# Side-chain edits in a minibinder against HPr

The target is the phosphocarrier protein HPr from Bacillota.

Target sequence: MYTQRIVIQNKTGLHARPASMLLELAQQFESEVMLFTEDEEINAKSIISILAGGITAGTEVRLEIEGRDENQAGKAISDLLHTLPD

Starting binder sequence: SRPRRNLQAAFNVLRARYERVANGDASPEGVSILQGAFNKALDAAAKVDPSSARQWDKLKKQYGNAPSKSQEDLEMLLQVVALVLDFKEWLLQ

Folding the sequences together gives this model.
């Protein structure tokens, strides 16, 4: 299992375009990709789950990735979450 | 099926209202009508995909029921509606 804690720092959080970017990237990997907050469990392969997750600027998420390609997915997705555009 | 036809009809209305607001009818009345169409589309989606009903309800509360108080709120609403419209195809399979 790949796991990392990341503070989302872009202005819009995981809404709109950042949500689409995360979805498209997560779908490239076989591994299950989950984000956890205090209140939510978010499936990164579901746009409805991402949007309903309510992740805003300053939210700390726990990234959990499990599968055959979990290390490749973890590197790619953590890089994206650290560089989300405004 | 009737839930799938209702979903298709609700999303057709939502798309039309989205296009009106995106093309300049961003008055408070126009935005309120768009939000109503959004809520009806999500209600129809919950009948087709009841396993995600909590997530559909949360989106309604966050974007369909909340007043659009700023230009930033309006832009976010439009982007969320556009994303929901793009994912209609998986609900119709």
């Amino acid at each position: 299992m790949y796991t990392q804690r990341i503070v989302i720092q872009n202005k819009t959080g995981l809404h709109a375009r950042p949500a689409s970017m995360l979805l498209e990237l997560a779908q490239q990997f076989e591994s299950e990709v989950m984000l956890f907050t205090e209140d939510e469990e978010i499936n990164a392969k579901s746009i409805i789950s991402i949007l309903a997750g309510g992740i805003t600027a300053g939210t700390e998420v726990r990234l959990e990735i499990e599968g055959r390609d979990e290390n490749q997915a973890g590197k790619a997705i953590s890089d994206l979450l650290h560089t989300l555009p405004d | 099926s009737r839930p799938r036809r209702n979903l298709q009809a609700a999303f057709n209305v939502l798309r039309a209202r989205y296009e009106r607001v995106a093309n300049g009818d961003a008055s408070p009345e126009g935005v309120s009508i768009l939000q109503g169409a959004f809520n009806k589309a999500l209600d129809a989606a919950a009948k087709v995909d009841p396993s995600s009903a909590r997530q559909w309800d949360k989106l309604k509360k966050q974007y369909g029921n909340a007043p659009s108080k700023s230009q930033e709120d309006l832009e976010m609403l439009l982007q969320v509606v556009a994303l929901v419209l793009d994912f209609k195809e998986w609900l119709l399979q």

All structures and binding effects described here are computed rather than measured, and they may be mistaken.

## 1. Positions 59 and 79

The first step changes the binder from L to F at position 59, in helix 3, and from Q to F at position 79, in helix 4. L59 rests against target I48, L51 and A52, and Q79 against target A16. The variant is predicted to bind more weakly, so the starting design remains the parent sequence, the one on which further edits are made. The complex is too uncertain to assign new contacts. Either ring might crowd the interface, but this step cannot separate them.

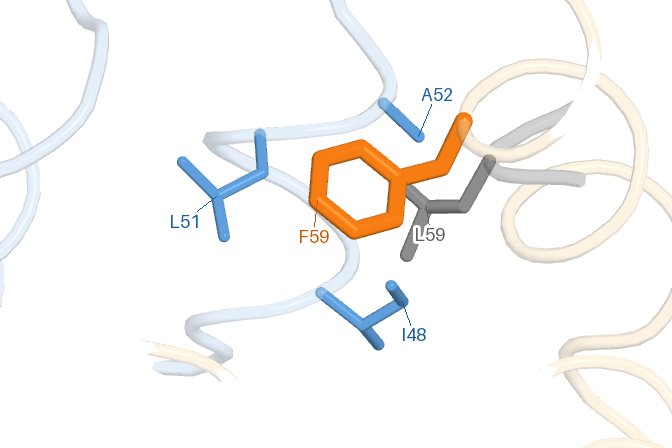
L to F at position 59 near target I48, L51 and A52, with the old side chain gray, the new one orange and target residues blue. Throughout, dashed lines are the polar contacts of just the one model drawn; a bond that most other predictions lack is treated as absent in the text.

## 2. Positions 62 and 72

The edits are Q to S at position 62 and E to Q at position 72. Q62, in helix 3, grazes target H15 and L51, while E72, in helix 4, just reaches target K11. Predicted binding is about the same, and neither edit is kept. Neither new residue holds a lasting contact, which suggests that the old ones contribute little.

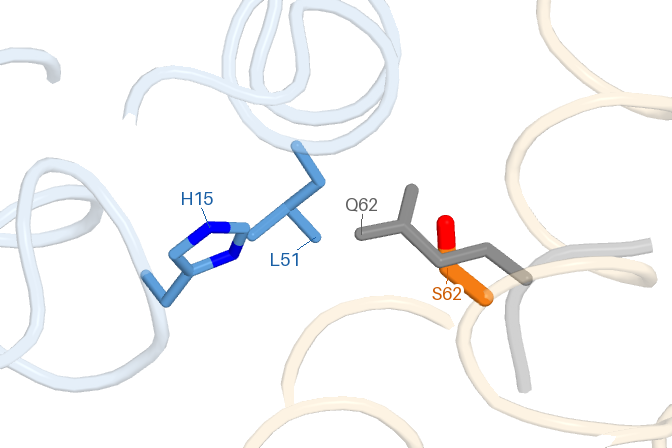
Q to S at position 62, with target H15 and L51.

## 3. Position 79

Q to W at position 79 replaces the glutamine lying against target A16. This design is predicted to bind more weakly and is set aside. It has no reliable placement on HPr. Both aromatic residues tried here appear in poorer variants, so the space beside target A16 may not suit a rigid ring.

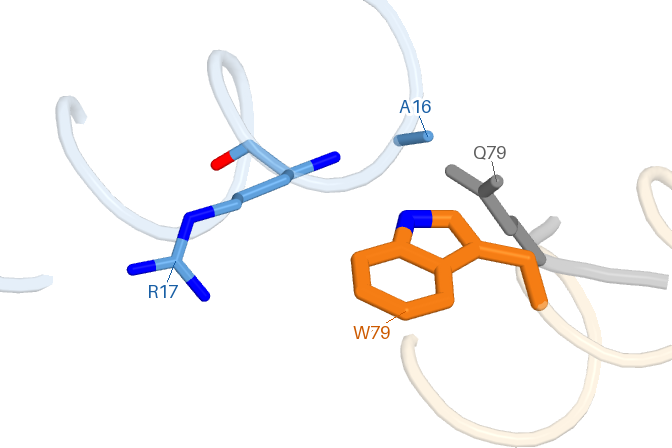
Q to W at position 79, with target A16 and R17.

## 4. Position 56

In helix 3, W to Y at position 56 alters a residue that leans on target I48. The variant is predicted to bind more tightly and becomes the parent sequence. Tyrosine meets the same isoleucine. Its smaller ring may fit more comfortably, though the contacts alone do not explain the gain.

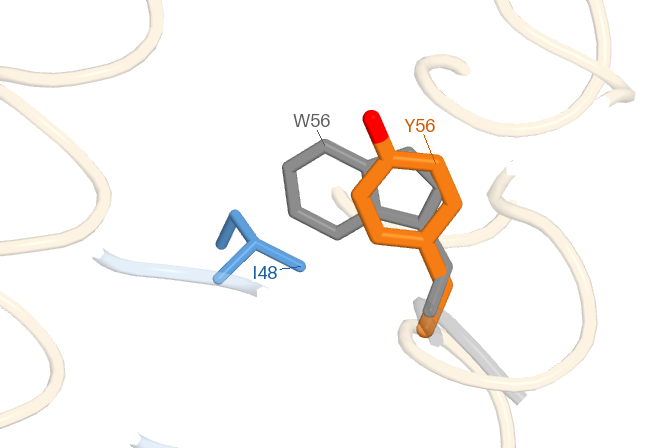
W to Y at position 56, with target I48.

## 5. Positions 2 and 79

This step pairs R to I at position 2 with Q to M at position 79. R2, in helix 1, has no regular partner on HPr, whereas Q79 touches target A16 and, in this parent sequence, hydrogen-bonds to the backbone of target R17. Predicted binding hardly moves, and both edits are dropped. M79 keeps the A16 contact without the hydrogen bond, suggesting that a flexible nonpolar chain is an adequate substitute.

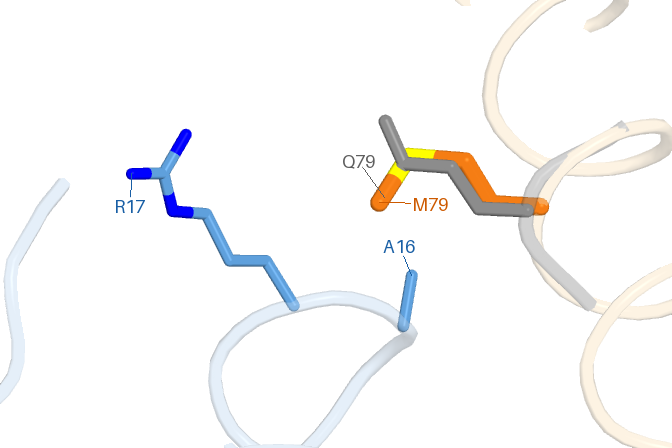
Q to M at position 79, with target A16 and R17.

## 6. Position 55

Q to P at position 55 replaces a helix 3 residue that lies against target S49 and A52. Weaker binding is predicted, so glutamine stays. Proline only brushes target I48 and A52, and binder M76 loses its contact with target A16. Proline is short and lacks a backbone amide hydrogen, so it probably both removes contact surface and disturbs the helix.

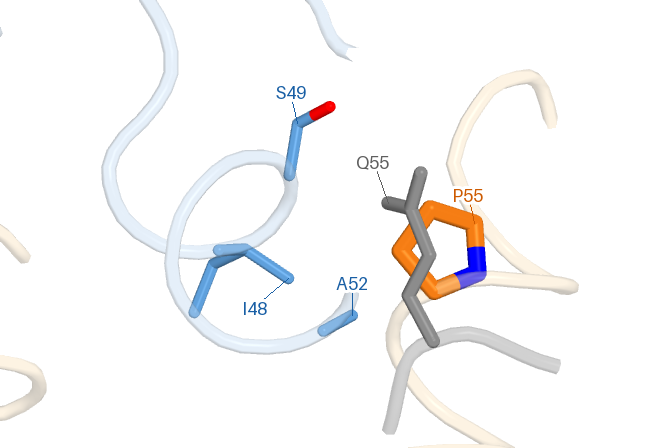
Q to P at position 55, with target I48, S49 and A52.

## 7. Position 54

The edit is R to Y at position 54, in helix 3, where arginine forms a salt bridge with target E40. The variant is predicted to bind about as tightly and is not retained. Tyrosine lies against E40 and hydrogen-bonds to it, while binder Q55 shifts from target S49 to I48. These contacts may compensate for the lost charge pair.

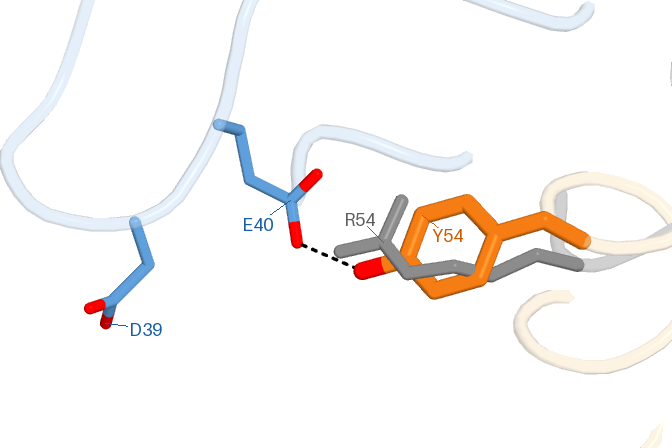
R to Y at position 54, with target D39 and E40.

## 8. Position 59

L to F at position 59 is now made alone, at the leucine nestled among target I48, L51 and A52. The design is predicted to bind far more weakly, and leucine is retained. No dependable bound arrangement emerges. The likely problem is shape, since both residues are hydrophobic but phenylalanine is larger and flatter.

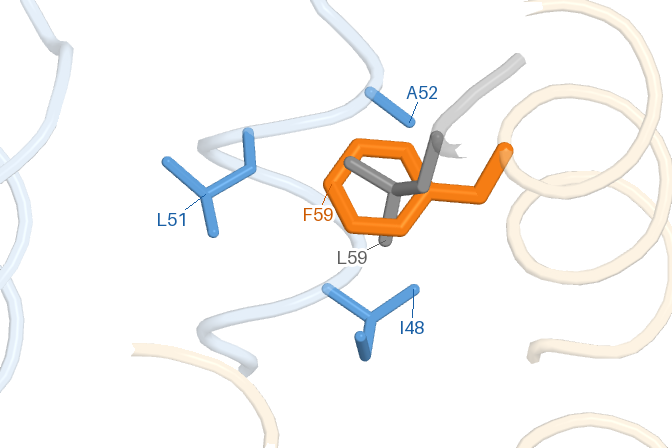
L to F at position 59, with target I48, L51 and A52.

## 9. Positions 76 and 79

Helix 4 receives M to E at position 76 and Q to M at position 79. M76 touches target H15 and A16, while Q79 touches target A16 and hydrogen-bonds to the backbone of target R17. The result is predicted to bind far more tightly, and both edits enter the parent sequence.

E76 lies against target A16 and hydrogen-bonds to its backbone, and M79 meets target A16 and R17. A16 begins a target helix, where exposed backbone amides and partial positive charge generally suit a carboxylate. This and the neutral result of step 5 point toward glutamate, but neither edit is tested alone, so the gain belongs to the pair.

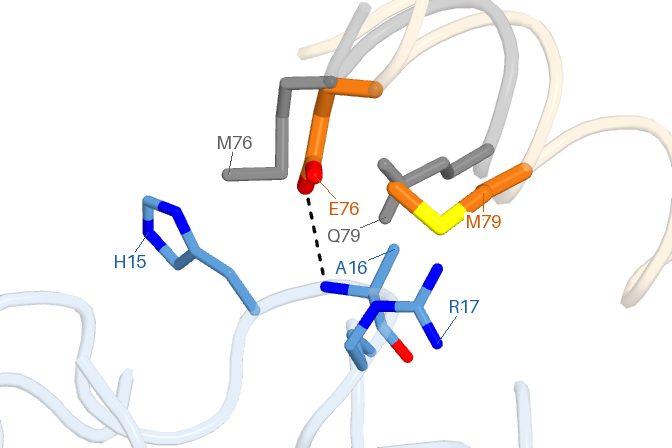
M to E at position 76 and Q to M at position 79, with target H15, A16 and R17.

## 10. Position 83

L to F at position 83 enlarges a helix 4 residue that touches target A16, S20 and I47. The variant is predicted to bind more weakly and is discarded. Phenylalanine keeps the same neighbors, and binder E76 even gains a hydrogen bond to target H15. The contacts do not account for the loss, although the ring may fit less well.

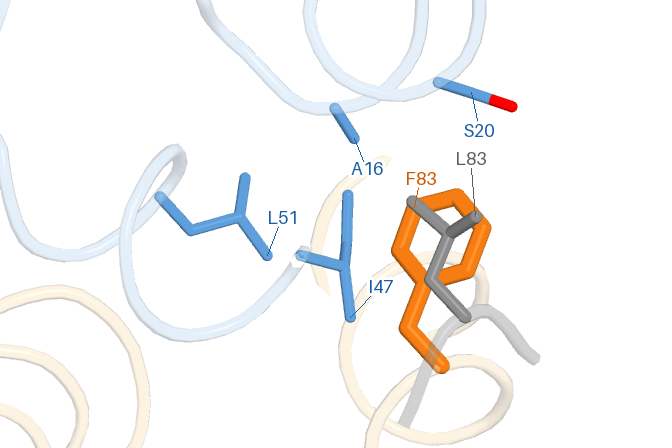
L to F at position 83, with target A16, S20, I47 and L51.

## 11. Position 62

Q to M at position 62 replaces the glutamine that skims target H15 and L51. Tighter binding is predicted, and methionine is carried forward. It makes light contact with target L51, A52 and G54. A long nonpolar chain plausibly suits this mostly nonpolar edge better than an amide does.

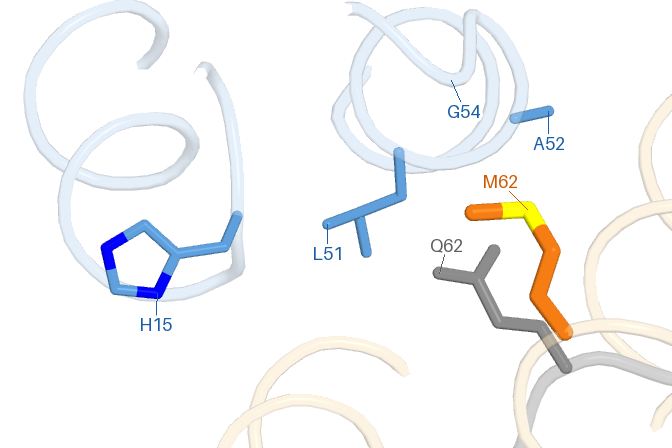
Q to M at position 62, with target H15, L51, A52 and G54.

## 12. Position 52

In a binder loop, S to M at position 52 changes a residue with no persistent contact to HPr. Predicted binding is essentially unchanged, so serine stays. Methionine reaches target I48 and S49, but binder Q55 loses its own contact with S49. The gain and loss may cancel.

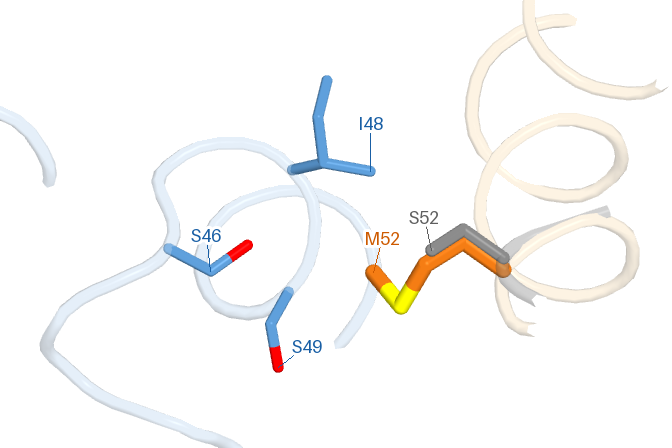
S to M at position 52, with target S46, I48 and S49.

## 13. Position 62

M to V at position 62 shortens the chain that brushes target L51, A52 and G54. This design is predicted to bind more weakly, and the parent sequence stands. Valine maintains no contact with HPr. Hydrophobicity without reach seems insufficient, and valine's branching is also less favorable in a helix.

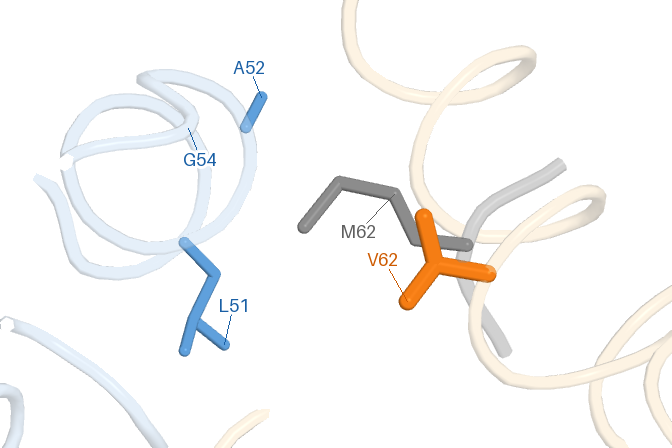
M to V at position 62, with target L51, A52 and G54.

## 14. Position 76

E to K at position 76 reverses a charge. In the current parent sequence, glutamate touches target H15 and A16, hydrogen-bonding to the histidine and to the alanine's backbone. The variant is predicted to bind far more weakly and is rejected. Lysine finds no stable partner, and binder V80 loses contact with target L51. An ammonium group cannot accept a hydrogen bond from a backbone amide, which supports the inference that this site prefers a carboxylate.

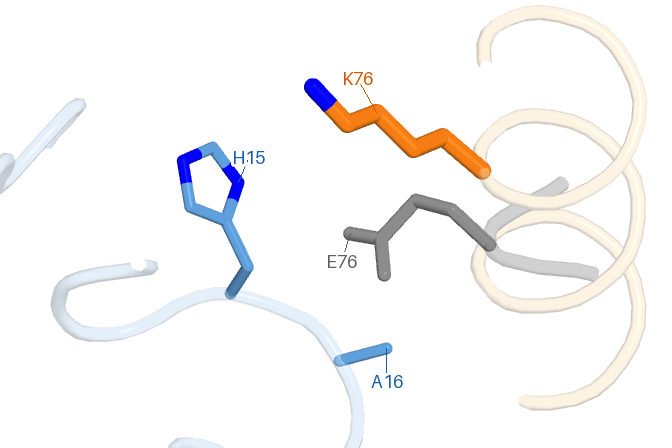
E to K at position 76, with target H15 and A16.

## 15. Position 59

L to F at position 59 is applied to the updated parent sequence, where leucine still sits among target I48, L51 and A52. Much weaker binding is again predicted, and the edit is dropped. The binder's placement becomes uncertain, so the gains elsewhere apparently cannot offset a poor fit here.

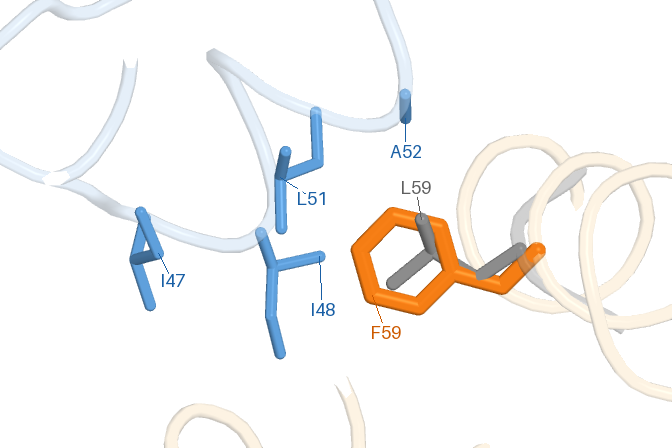
L to F at position 59, with target I47, I48, L51 and A52.

## 16. Position 88

K to L at position 88 alters a helix 4 residue that does not consistently touch HPr. The design is predicted to bind more tightly and becomes the parent sequence. Leucine also lacks a regular target partner, although binder Q55 gains contact with target I48. Any benefit is probably indirect, perhaps through the binder's own helix packing.

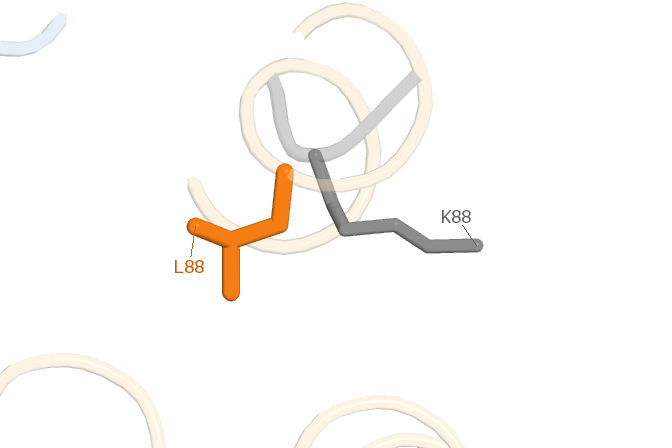
K to L at position 88, with no target residue close enough to draw.

## 17. Position 52

S to M at position 52 is tried again, with the loop serine still making no lasting target contact. The prediction is for similar binding, and the edit is not kept. Methionine touches target I48, while binder Q55 loses both target I48 and S49. The two binder residues may be competing for the same surface.

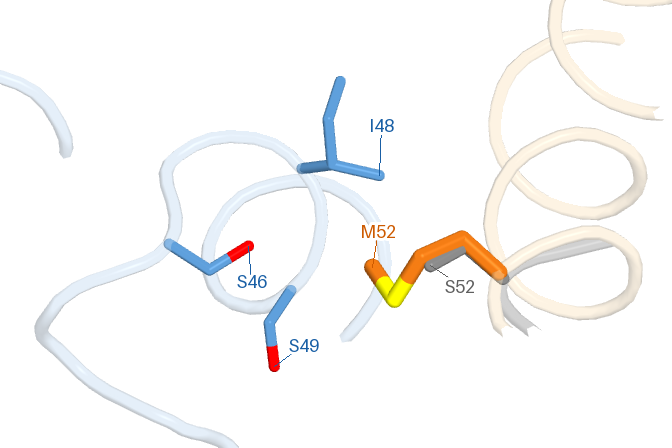
S to M at position 52, with target S46, I48 and S49.

## 18. Position 87

F to A at position 87 removes a helix 4 ring that rests on target I47 and I48. The variant is predicted to bind about equally well, and phenylalanine stays. Alanine still touches I48, binder L83 gains target L51, and binder Q55 loses target I48. Small adjustments may make up for the missing ring.

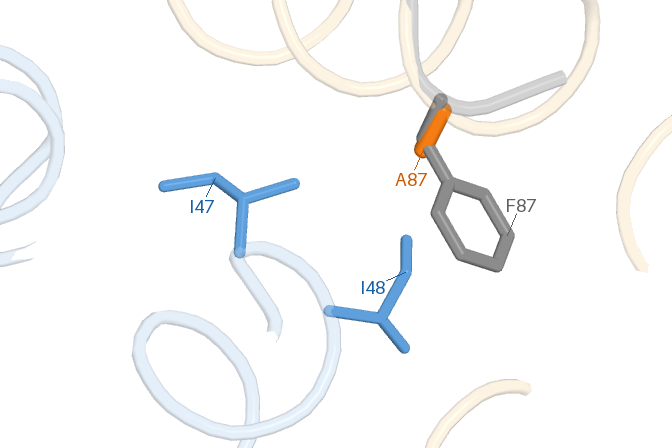
F to A at position 87, with target I47 and I48.

## What the predictions favor against HPr

The best design is the parent sequence from step 16, predicted to bind far more tightly than the start and with a confidently modelled interface. It carries W to Y at position 56, Q to M at position 62, M to E at position 76, Q to M at position 79 and K to L at position 88.

Final binder sequence: SRPRRNLQAAFNVLRARYERVANGDASPEGVSILQGAFNKALDAAAKVDPSSARQYDKLKKMYGNAPSKSQEDLEELLMVVALVLDFLEWLLQ

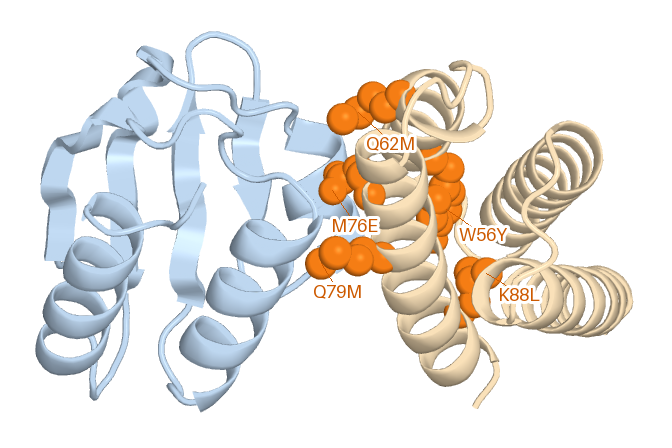
The whole final complex, with the target pale blue, the binder pale orange and side chains that differ from the start as orange spheres.

The predictions favor moderately sized nonpolar side chains on binder helices 3 and 4. L59 fits against target I48, L51 and A52, V80 against target L51, and L83 against target A16, S20 and I47. Beside this patch, they favor glutamate at binder position 76, hydrogen-bonded to target H15 and the A16 backbone, together with a flexible methionine at 79.

Around that center, the modelled binder does best with tyrosine at 56, a long nonpolar chain at 62 and, probably indirectly, leucine at 88. Binder Q55 hydrogen-bonds to target S49, and binder R54 and K58 form salt bridges with target E40. Position 54 also tolerates tyrosine, position 87 tolerates alanine, and extra contact from position 52 brings no predicted gain.

The predictions disfavor phenylalanine at binder position 59 and lysine at 76 most strongly. They also argue against tryptophan at 79, phenylalanine at 83, proline at 55 and valine at 62.